A glutamate on one strand of CheW, a bacterial chemotaxis protein, places a negative charge beside a largely hydrophobic patch of valines, leucines and prolines. This patch is the site for a 65-residue helical minibinder. All structures and binding effects described here are computed, and none has been measured.

Target sequence: MKRETQFCTFRVGEHLCGIAVLDVREILMQRELTPVPLAPPSVKGLMNLRGGVVPAIDLRMRLGQPQHDDGEATHVIVRTDDETTSLMVDAVEDVITVTDDSFEAPPQSLTGLERDCITGVHKLDGRLLLILDARRIVQPEES

Starting binder sequence: QENFRDFFLFLELLEKLDPKDKEKAKKDFEELYKKIEKLFPKNTFIYRILIKALEKLFDKFFKKQ

A model of the two together, with the target as the first chain:
Amino acid sequence: MKRETQFCTFRVGEHLCGIAVLDVREILMQRELTPVPLAPPSVKGLMNLRGGVVPAIDLRMRLGQPQHDDGEATHVIVRTDDETTSLMVDAVEDVITVTDDSFEAPPQSLTGLERDCITGVHKLDGRLLLILDARRIVQPEES
Amino acid sequence: QENFRDFFLFLELLEKLDPKDKEKAKKDFEELYKKIEKLFPKNTFIYRILIKALEKLFDKFFKKQ
Repeated sequence: MKRETQFCTFRVGEHLCGIAVLDVREILMQRELTPVPLAPPSVKGLMNLRGGVVPAIDLRMRLGQPQHDDGEATHVIVRTDDETTSLMVDAVEDVITVTDDSFEAPPQSLTGLERDCITGVHKLDGRLLLILDARRIVQPEES
Repeated sequence: QENFRDFFLFLELLEKLDPKDKEKAKKDFEELYKKIEKLFPKNTFIYRILIKALEKLFDKFFKKQ
């Protein structure tokens, strides 16, 4: 039996990315953020989510993509290891189902991307789906 | 709601830091570190962000390069 995995997909710059649906708790539009002085550039700020303090990470910056003033970002709220984080993305797209048969390690030819949070890719019709690991996104120790 | 209130107090103290009063600033930094330790476990992303940010700010106040 082929193993199927569902990904919540979203655009970050020119790339289509996905996070396992099981890690996604909710999608939010427009949130007020409190900046943190001297935080890493990818940390846009902190938000109040139902009384909890949640960091918001700009995935364009986390992946090394160019910054554009495109208006407001969408927040994909993820939970891993009892920690909640907001991933700021350009636009949420469909939930897609893929099988292990189409999974590949990230190609060495991927350039212009910070690759440490990309665990693999799936080839779709003319597009590449970059699989992100939320746990790796929040590991800022190497920088 | 105690964590939420303590976080707002952290933000207020952070905004009140005065580089001109080094003795008060040292005490304020000690209190800021204490608040982070109380609010967040050391193995969390938010703890690491806040601690590193505070360390960098301390260096700017007292090392002036």

That glutamate is target E83, which initially accepts hydrogen bonds from the binder's backbone at the start of helix 3. Binder helices 1 and 3 cover target L46, V53 and P55 on the strands and the loop from T34 to A39. Each candidate below alters the best design so far and is compared with it.

## Candidate 1: I46V

I46V, in binder helix 3, leaves predicted binding about the same. The isoleucine rests on target L46, V53 and P55, whereas the shorter valine keeps only P55 and the backbone hydrogen bond to E83. The extra reach seems dispensable, and the starting design stays in place.

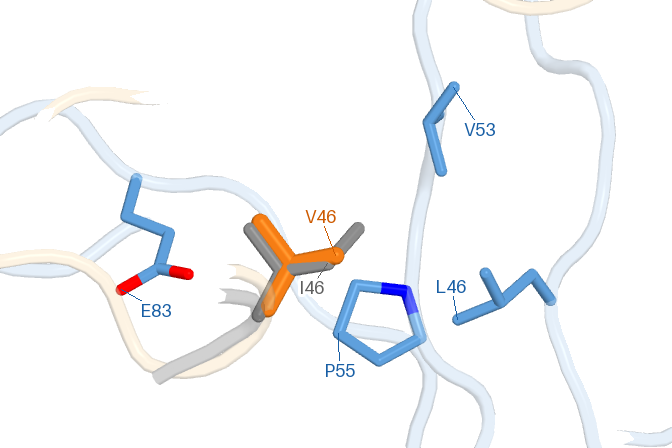
I46V near target L46, V53, P55 and E83, with the old side chain gray, the new one orange and the target's residues blue. Each close-up shows one of several predicted models, with close polar atoms joined by dashes; a bond that most other predictions lack is treated as absent in the text.

## Candidate 2: I46L and A53G

Pairing I46L with A53G is predicted to be tolerated, without advantage. The new leucine covers target L46, V53 and P55 as isoleucine does, but lacks the backbone bond to E83. Binder residue 53 only grazes the target loop in either form, while contacts with target L38 are redistributed among other binder residues. Neither change is kept.

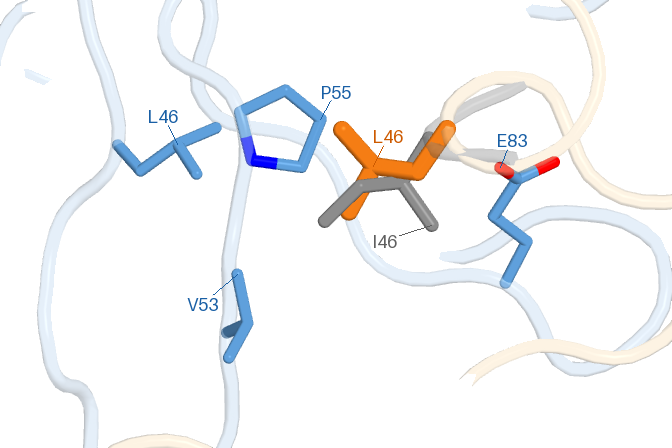
I46L beside target L46, V53, P55 and E83.

## Candidate 3: F4I

F4I, in helix 1, gives a predicted gain. The phenylalanine lies against target N48; the isoleucine meets V53 instead, and binder F8, a turn along the helix, settles onto target M47, N48 and V53. The smaller side chain probably makes room for its aromatic neighbour. This becomes the best design so far.

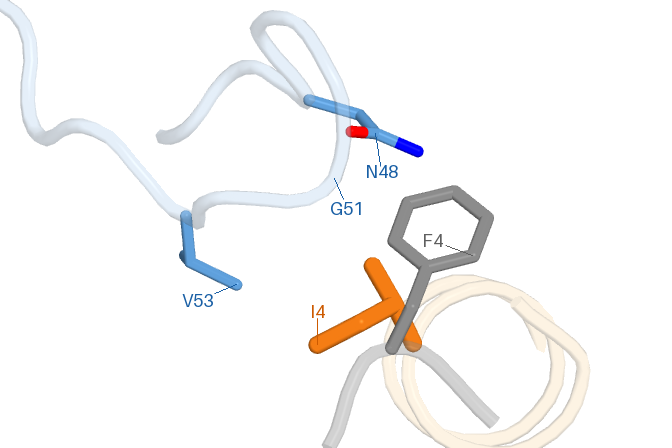
F4I with target N48, G51 and V53.

## Candidate 4: F45K

With F45K, at the start of helix 3, the modelled interface improves. The phenylalanine sits on target V43, P55, I57 and V138. Lysine keeps the backbone bond to target E83 and adds a salt bridge to it, hydrogen-bonds to T85 and lies along V138, Q139 and P140. Binder K52 also pairs with target E142, although binder I46 loses its backbone bond to E83.

Lysine plausibly suits this border because its hydrocarbon stem can cover nonpolar surface while its tip meets the acid. The change is carried forward.

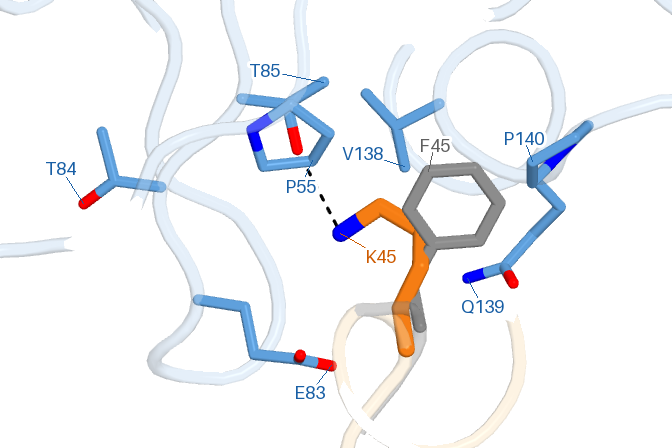
F45K among target P55, E83, T85, V138, Q139 and P140.

## Candidate 5: F7V, R48S and L50I

Together, F7V, R48S and L50I make a far poorer predicted binder. Binder residue 7 keeps target V53 but gives up L46, residue 50 loosens its hold on V36, and residue 48 loses only a glancing touch on Q139. Binder F8 also leaves target M47, N48 and V53. This thinner hydrophobic cover may explain the loss, but no single change can be blamed, and all are dropped.

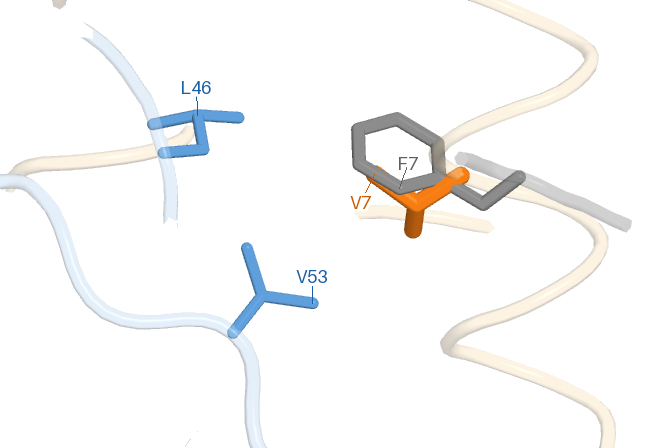
F7V next to target L46 and V53.

## Candidate 6: E15R and A53P

The combination of E15R and A53P is predicted to be very damaging. Both residues touch more of the target: arginine adds P37 to P35, and proline adds V36 and L38 to A39. However, binder L11 loses target L46, and binder K45 loses target T85. Proline lacks the amide hydrogen a helix needs and may distort helix 3, though the arginine could also contribute. The pair is discarded.

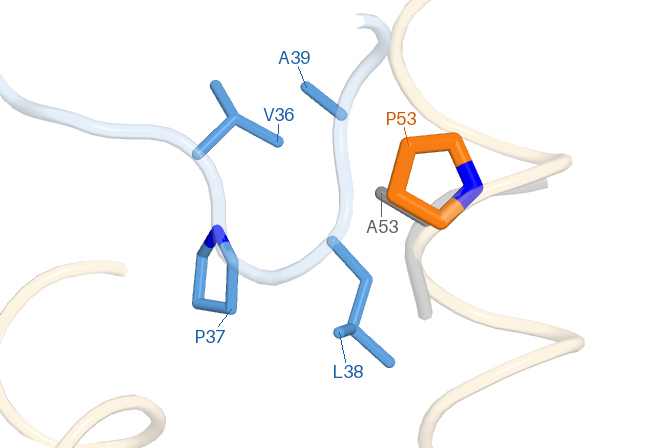
A53P against target V36, P37, L38 and A39.

## Candidate 7: T44S and I46V

T44S with I46V is predicted to bind more tightly. In the loop before helix 3, serine barely reaches target E83, against which threonine rests. The valine holds target V53 and P55 but not L46, and binder K45 loses its hydrogen bond to target T85.

These reduced contacts do not explain the gain. I46V alone is neutral in the starting design, but the background now differs, so the serine cannot take sole credit. Both changes enter the best design so far.

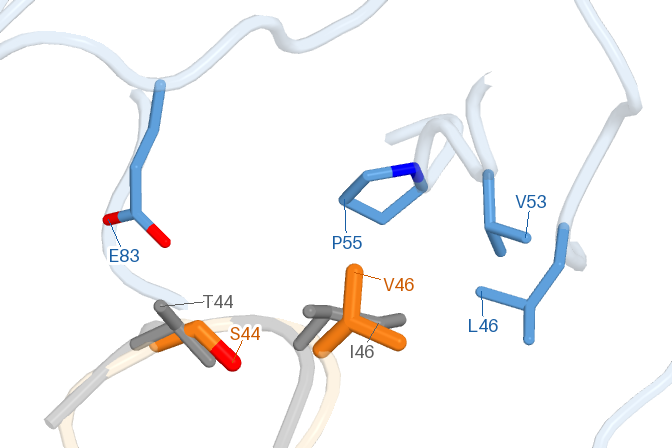
I46V and T44S near target L46, V53, P55 and E83.

## Candidate 8: F40Y

F40Y, in the same binder loop, brings a large predicted loss. Either ring contacts target V53, but with tyrosine present, binder F8 slips off target N48 and V53, and binder L14 off target P37. A new hydrogen bond from binder K56 to the backbone of target L38 does not compensate. The added hydroxyl may be hard to accommodate in this nonpolar cluster, and phenylalanine stays.

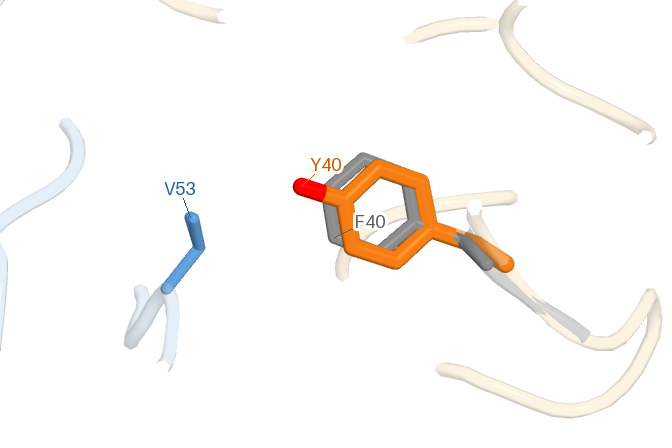
F40Y beside target V53.

## Candidate 9: F7L, D28I and K35L

The changes F7L, D28I and K35L yield a better predicted binder. Leucine at binder position 7 gives up the phenylalanine's contacts with target L46 and V53, and positions 28 and 35, in helix 2, have no lasting target contact before or after. Elsewhere, binder I4 gains target N48, and binder E15 and L57 replace L14 on target P37.

The helices may settle differently, but the contacts offer no clear cause. All three changes are retained, and an aromatic ring at position 7 appears unnecessary.

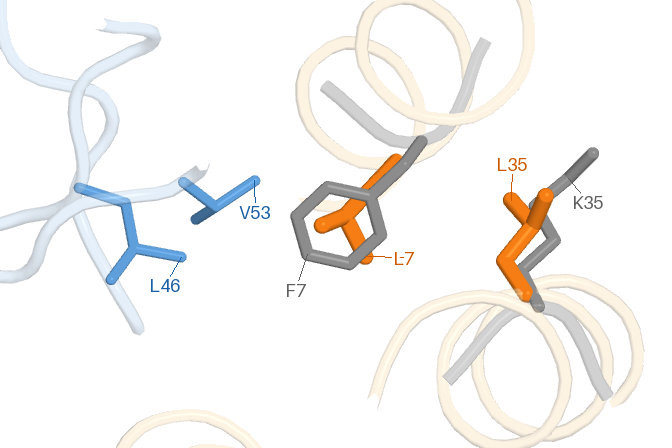
F7L and K35L, shown with target L46 and V53.

## Candidate 10: I49F

When I49F is introduced in helix 3, the modelled interface deteriorates sharply. Isoleucine fits against target V43, P55 and P140; phenylalanine leaves P140 and spreads onto V36, A39 and L46. Binder L50 and A53 lose target L46 and A39 respectively, and the salt bridge from binder K45 to target E83 breaks. The ring seems to gain its contacts by displacing its neighbours, and it is not adopted.

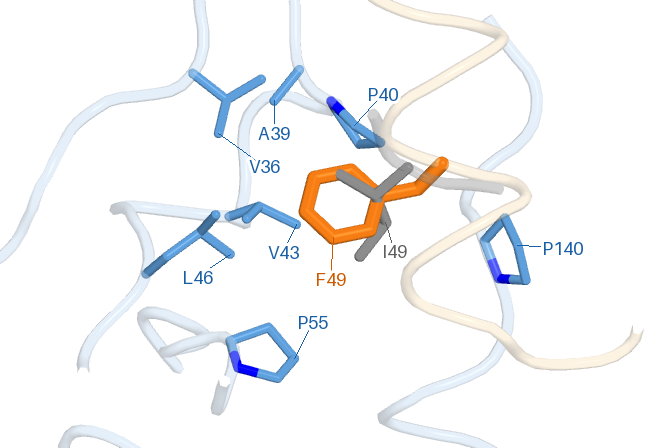
I49F amid target V36, A39, V43, L46, P55 and P140.

## Candidate 11: F8N and E12L

A candidate carrying F8N and E12L is predicted to bind much more weakly. Binder F8 spans target T34, L46, M47, N48 and V53, of which the small, polar asparagine retains only T34. Binder residue 12 merely loses a faint touch on T34. Removal of the ring is the likelier cause, although it is not tested alone. Both changes are set aside.

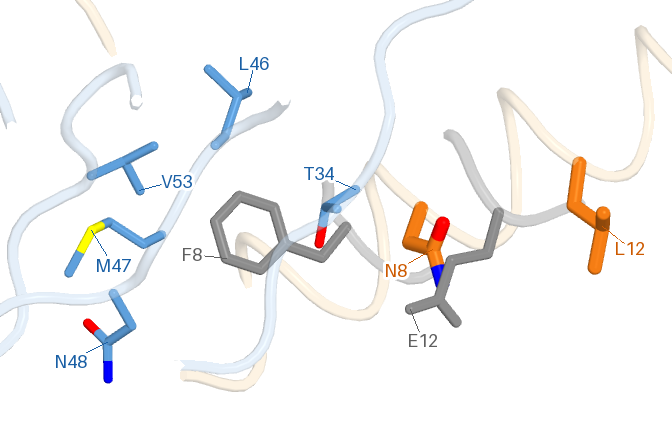
F8N and E12L with target T34, L46, M47, N48 and V53.

## Candidate 12: L11F and E15R

L11F and E15R, both in helix 1, produce a steep predicted loss. Residue 11 moves from target T34 to V36 and P37, while residue 15 moves from P37 to P35. The ring may be too bulky for the leucine's place, but E15R also appears in candidate 6, so either change could be responsible. Neither is carried forward.

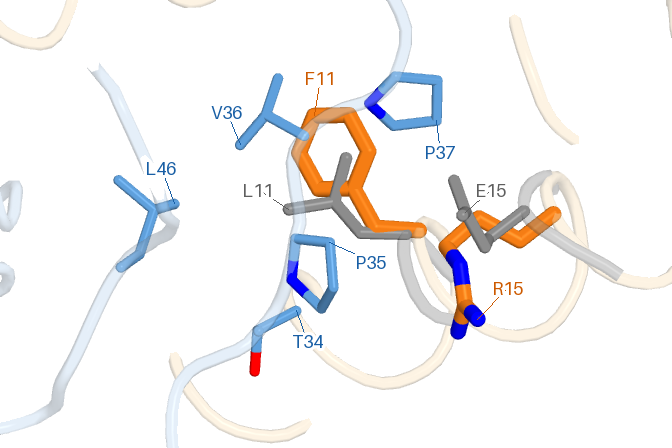
L11F and E15R along target T34, P35, V36 and P37.

## Candidate 13: L11K

On its own, L11K is predicted to be highly damaging. Lysine still touches target T34 and forms a salt bridge with E32, but the binder shifts. Binder I4 leaves target V53 and binder F8 leaves target T34 and L46, as binder L7 moves onto the strands. A compact nonpolar residue here apparently helps seat helix 1, which the new charge pair cannot make up for. Leucine remains.

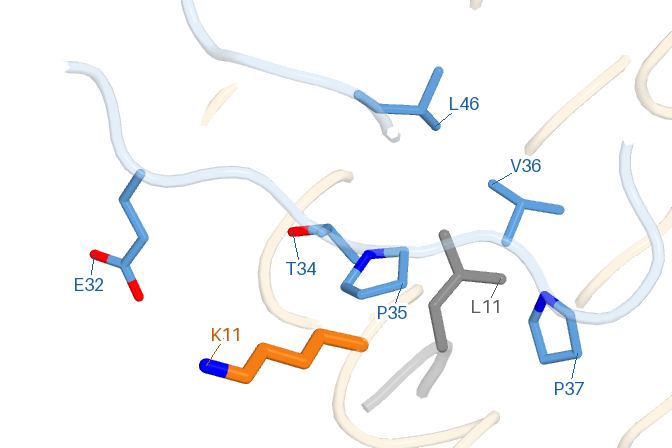
L11K near target E32, T34 and L46.

## Candidate 14: E31K

E31K makes no appreciable difference to predicted binding. Neither side chain at this helix 2 position has a stable contact with the target, which probably explains why reversing the charge matters so little. The best design so far is unchanged.

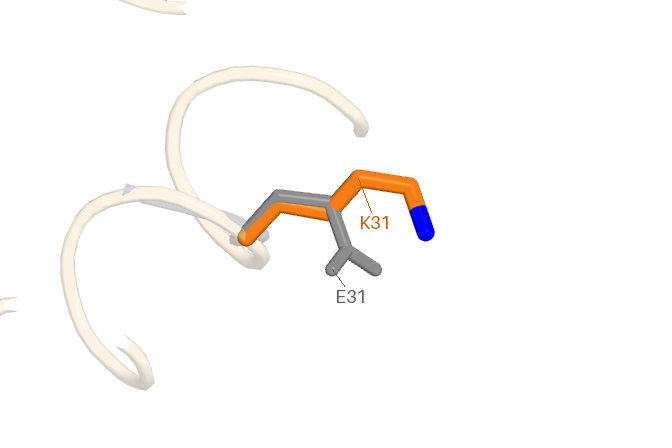
E31K, with no target residue close enough to be drawn.

## Candidate 15: E15G and K16A

Trimming helix 1 with E15G and K16A is predicted to be tolerated, with no gain. Residue 15 goes from resting on target P37 to just brushing it, and residue 16 stays clear of the target. Binder K56 gains a hydrogen bond to the backbone of target L38. The glutamate's contact seems expendable, but the changes are not kept.

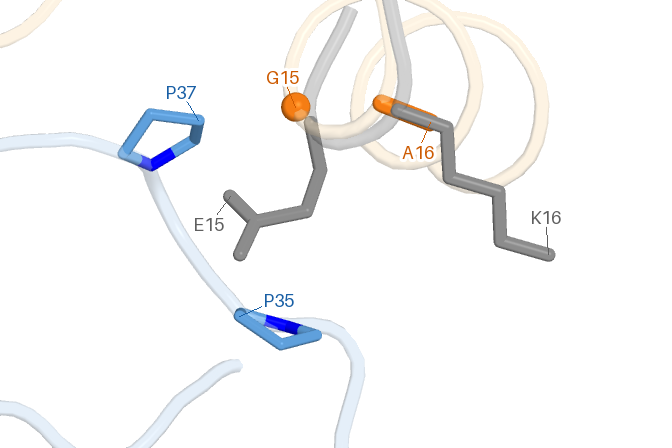
E15G and K16A near target P35 and P37.

## Candidate 16: R5E, L13Q and E30D

With R5E, L13Q and E30D, the modelled interface neither improves nor deteriorates noticeably. None of these positions engages the target steadily in either form, consistent with the flat result. Binder I4 loses target N48, and binder E15 slides from target P37 to P35, at little apparent cost. The set is left out.

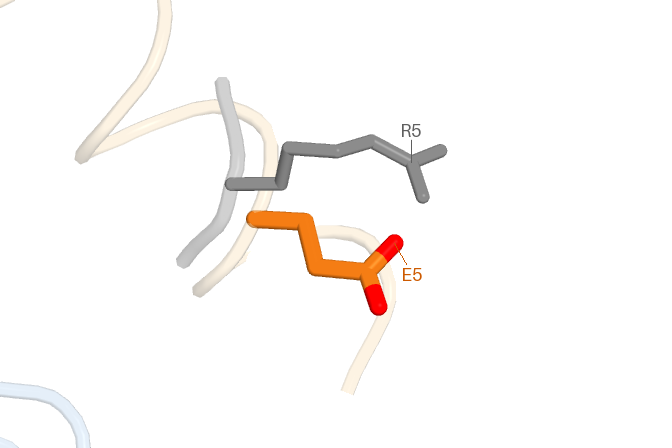
R5E, with no target residue within drawing range.

## Candidate 17: L11S and S44H

L11S combined with S44H gives a far poorer predicted binder. Beforehand, binder L11 rests on target T34 and binder S44 skims target E83. Afterwards the binder cannot be placed reliably, so no new contacts can be described. Losing the leucine fits the other results at position 11, but the histidine may share the blame. Neither change is adopted.

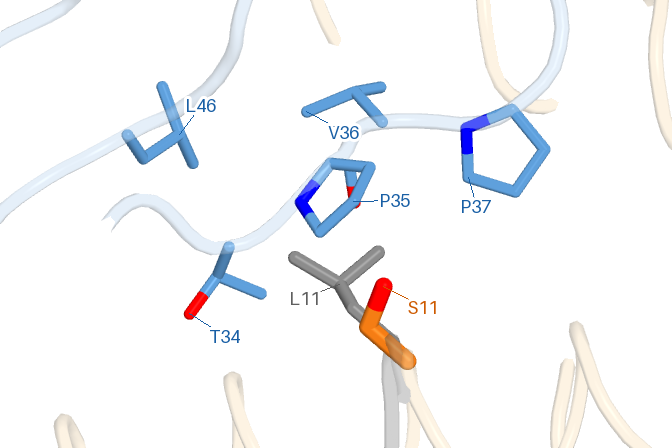
L11S, laid onto the earlier design's pose, near target T34, V36, P37 and L46.

## What CheW asks of a binder

The best design overall is candidate 9, which carries F4I, F7L, D28I, K35L, T44S, F45K and I46V. It is a far better predicted binder than the start, and its interface is modelled with confidence.

Final binder sequence: QENIRDLFLFLELLEKLDPKDKEKAKKIFEELYKLIEKLFPKNSKVYRILIKALEKLFDKFFKKQ

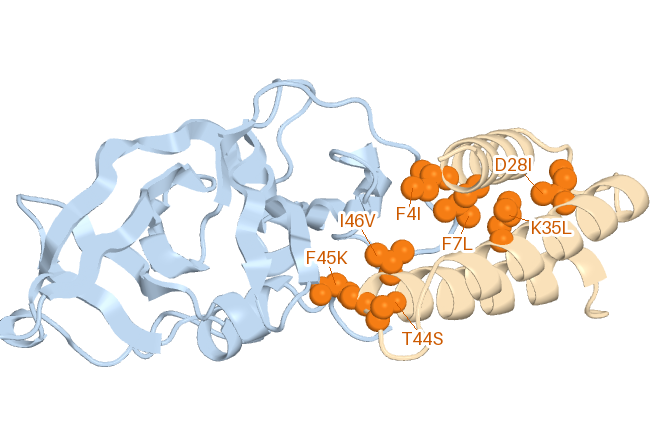
The whole final complex, with the target pale blue, the binder pale orange and side chains that differ from the start as orange spheres.

The predictions favor a closely fitted hydrophobic centre. Binder F8 spreads over the target strands around L46 and V53, supported by isoleucine at position 4, phenylalanine at 40 and leucine at 11 against target T34. Helix 3 supplies moderate aliphatic side chains: position 46 accepts valine, isoleucine or leucine near target P55, and I49 fits against target V43, P55 and P140. Binder L50, A53 and L57 cover the target loop from V36 to A39, though their separate contributions are untested.

At the rim, the predictions favor lysine at binder position 45 for target E83, accompanied by binder K52 pairing with target E142. They argue against extra bulk at binder position 49, a hydroxyl at 40 and a charge at 11. Less directly, they disfavor a small polar residue at 8, proline at 53 and arginine at 15. Noncontacting positions such as 5, 16, 30 and 31 allow more freedom. Throughout, a new contact is best judged by whether F8 and the E83 salt bridge stay in place around it.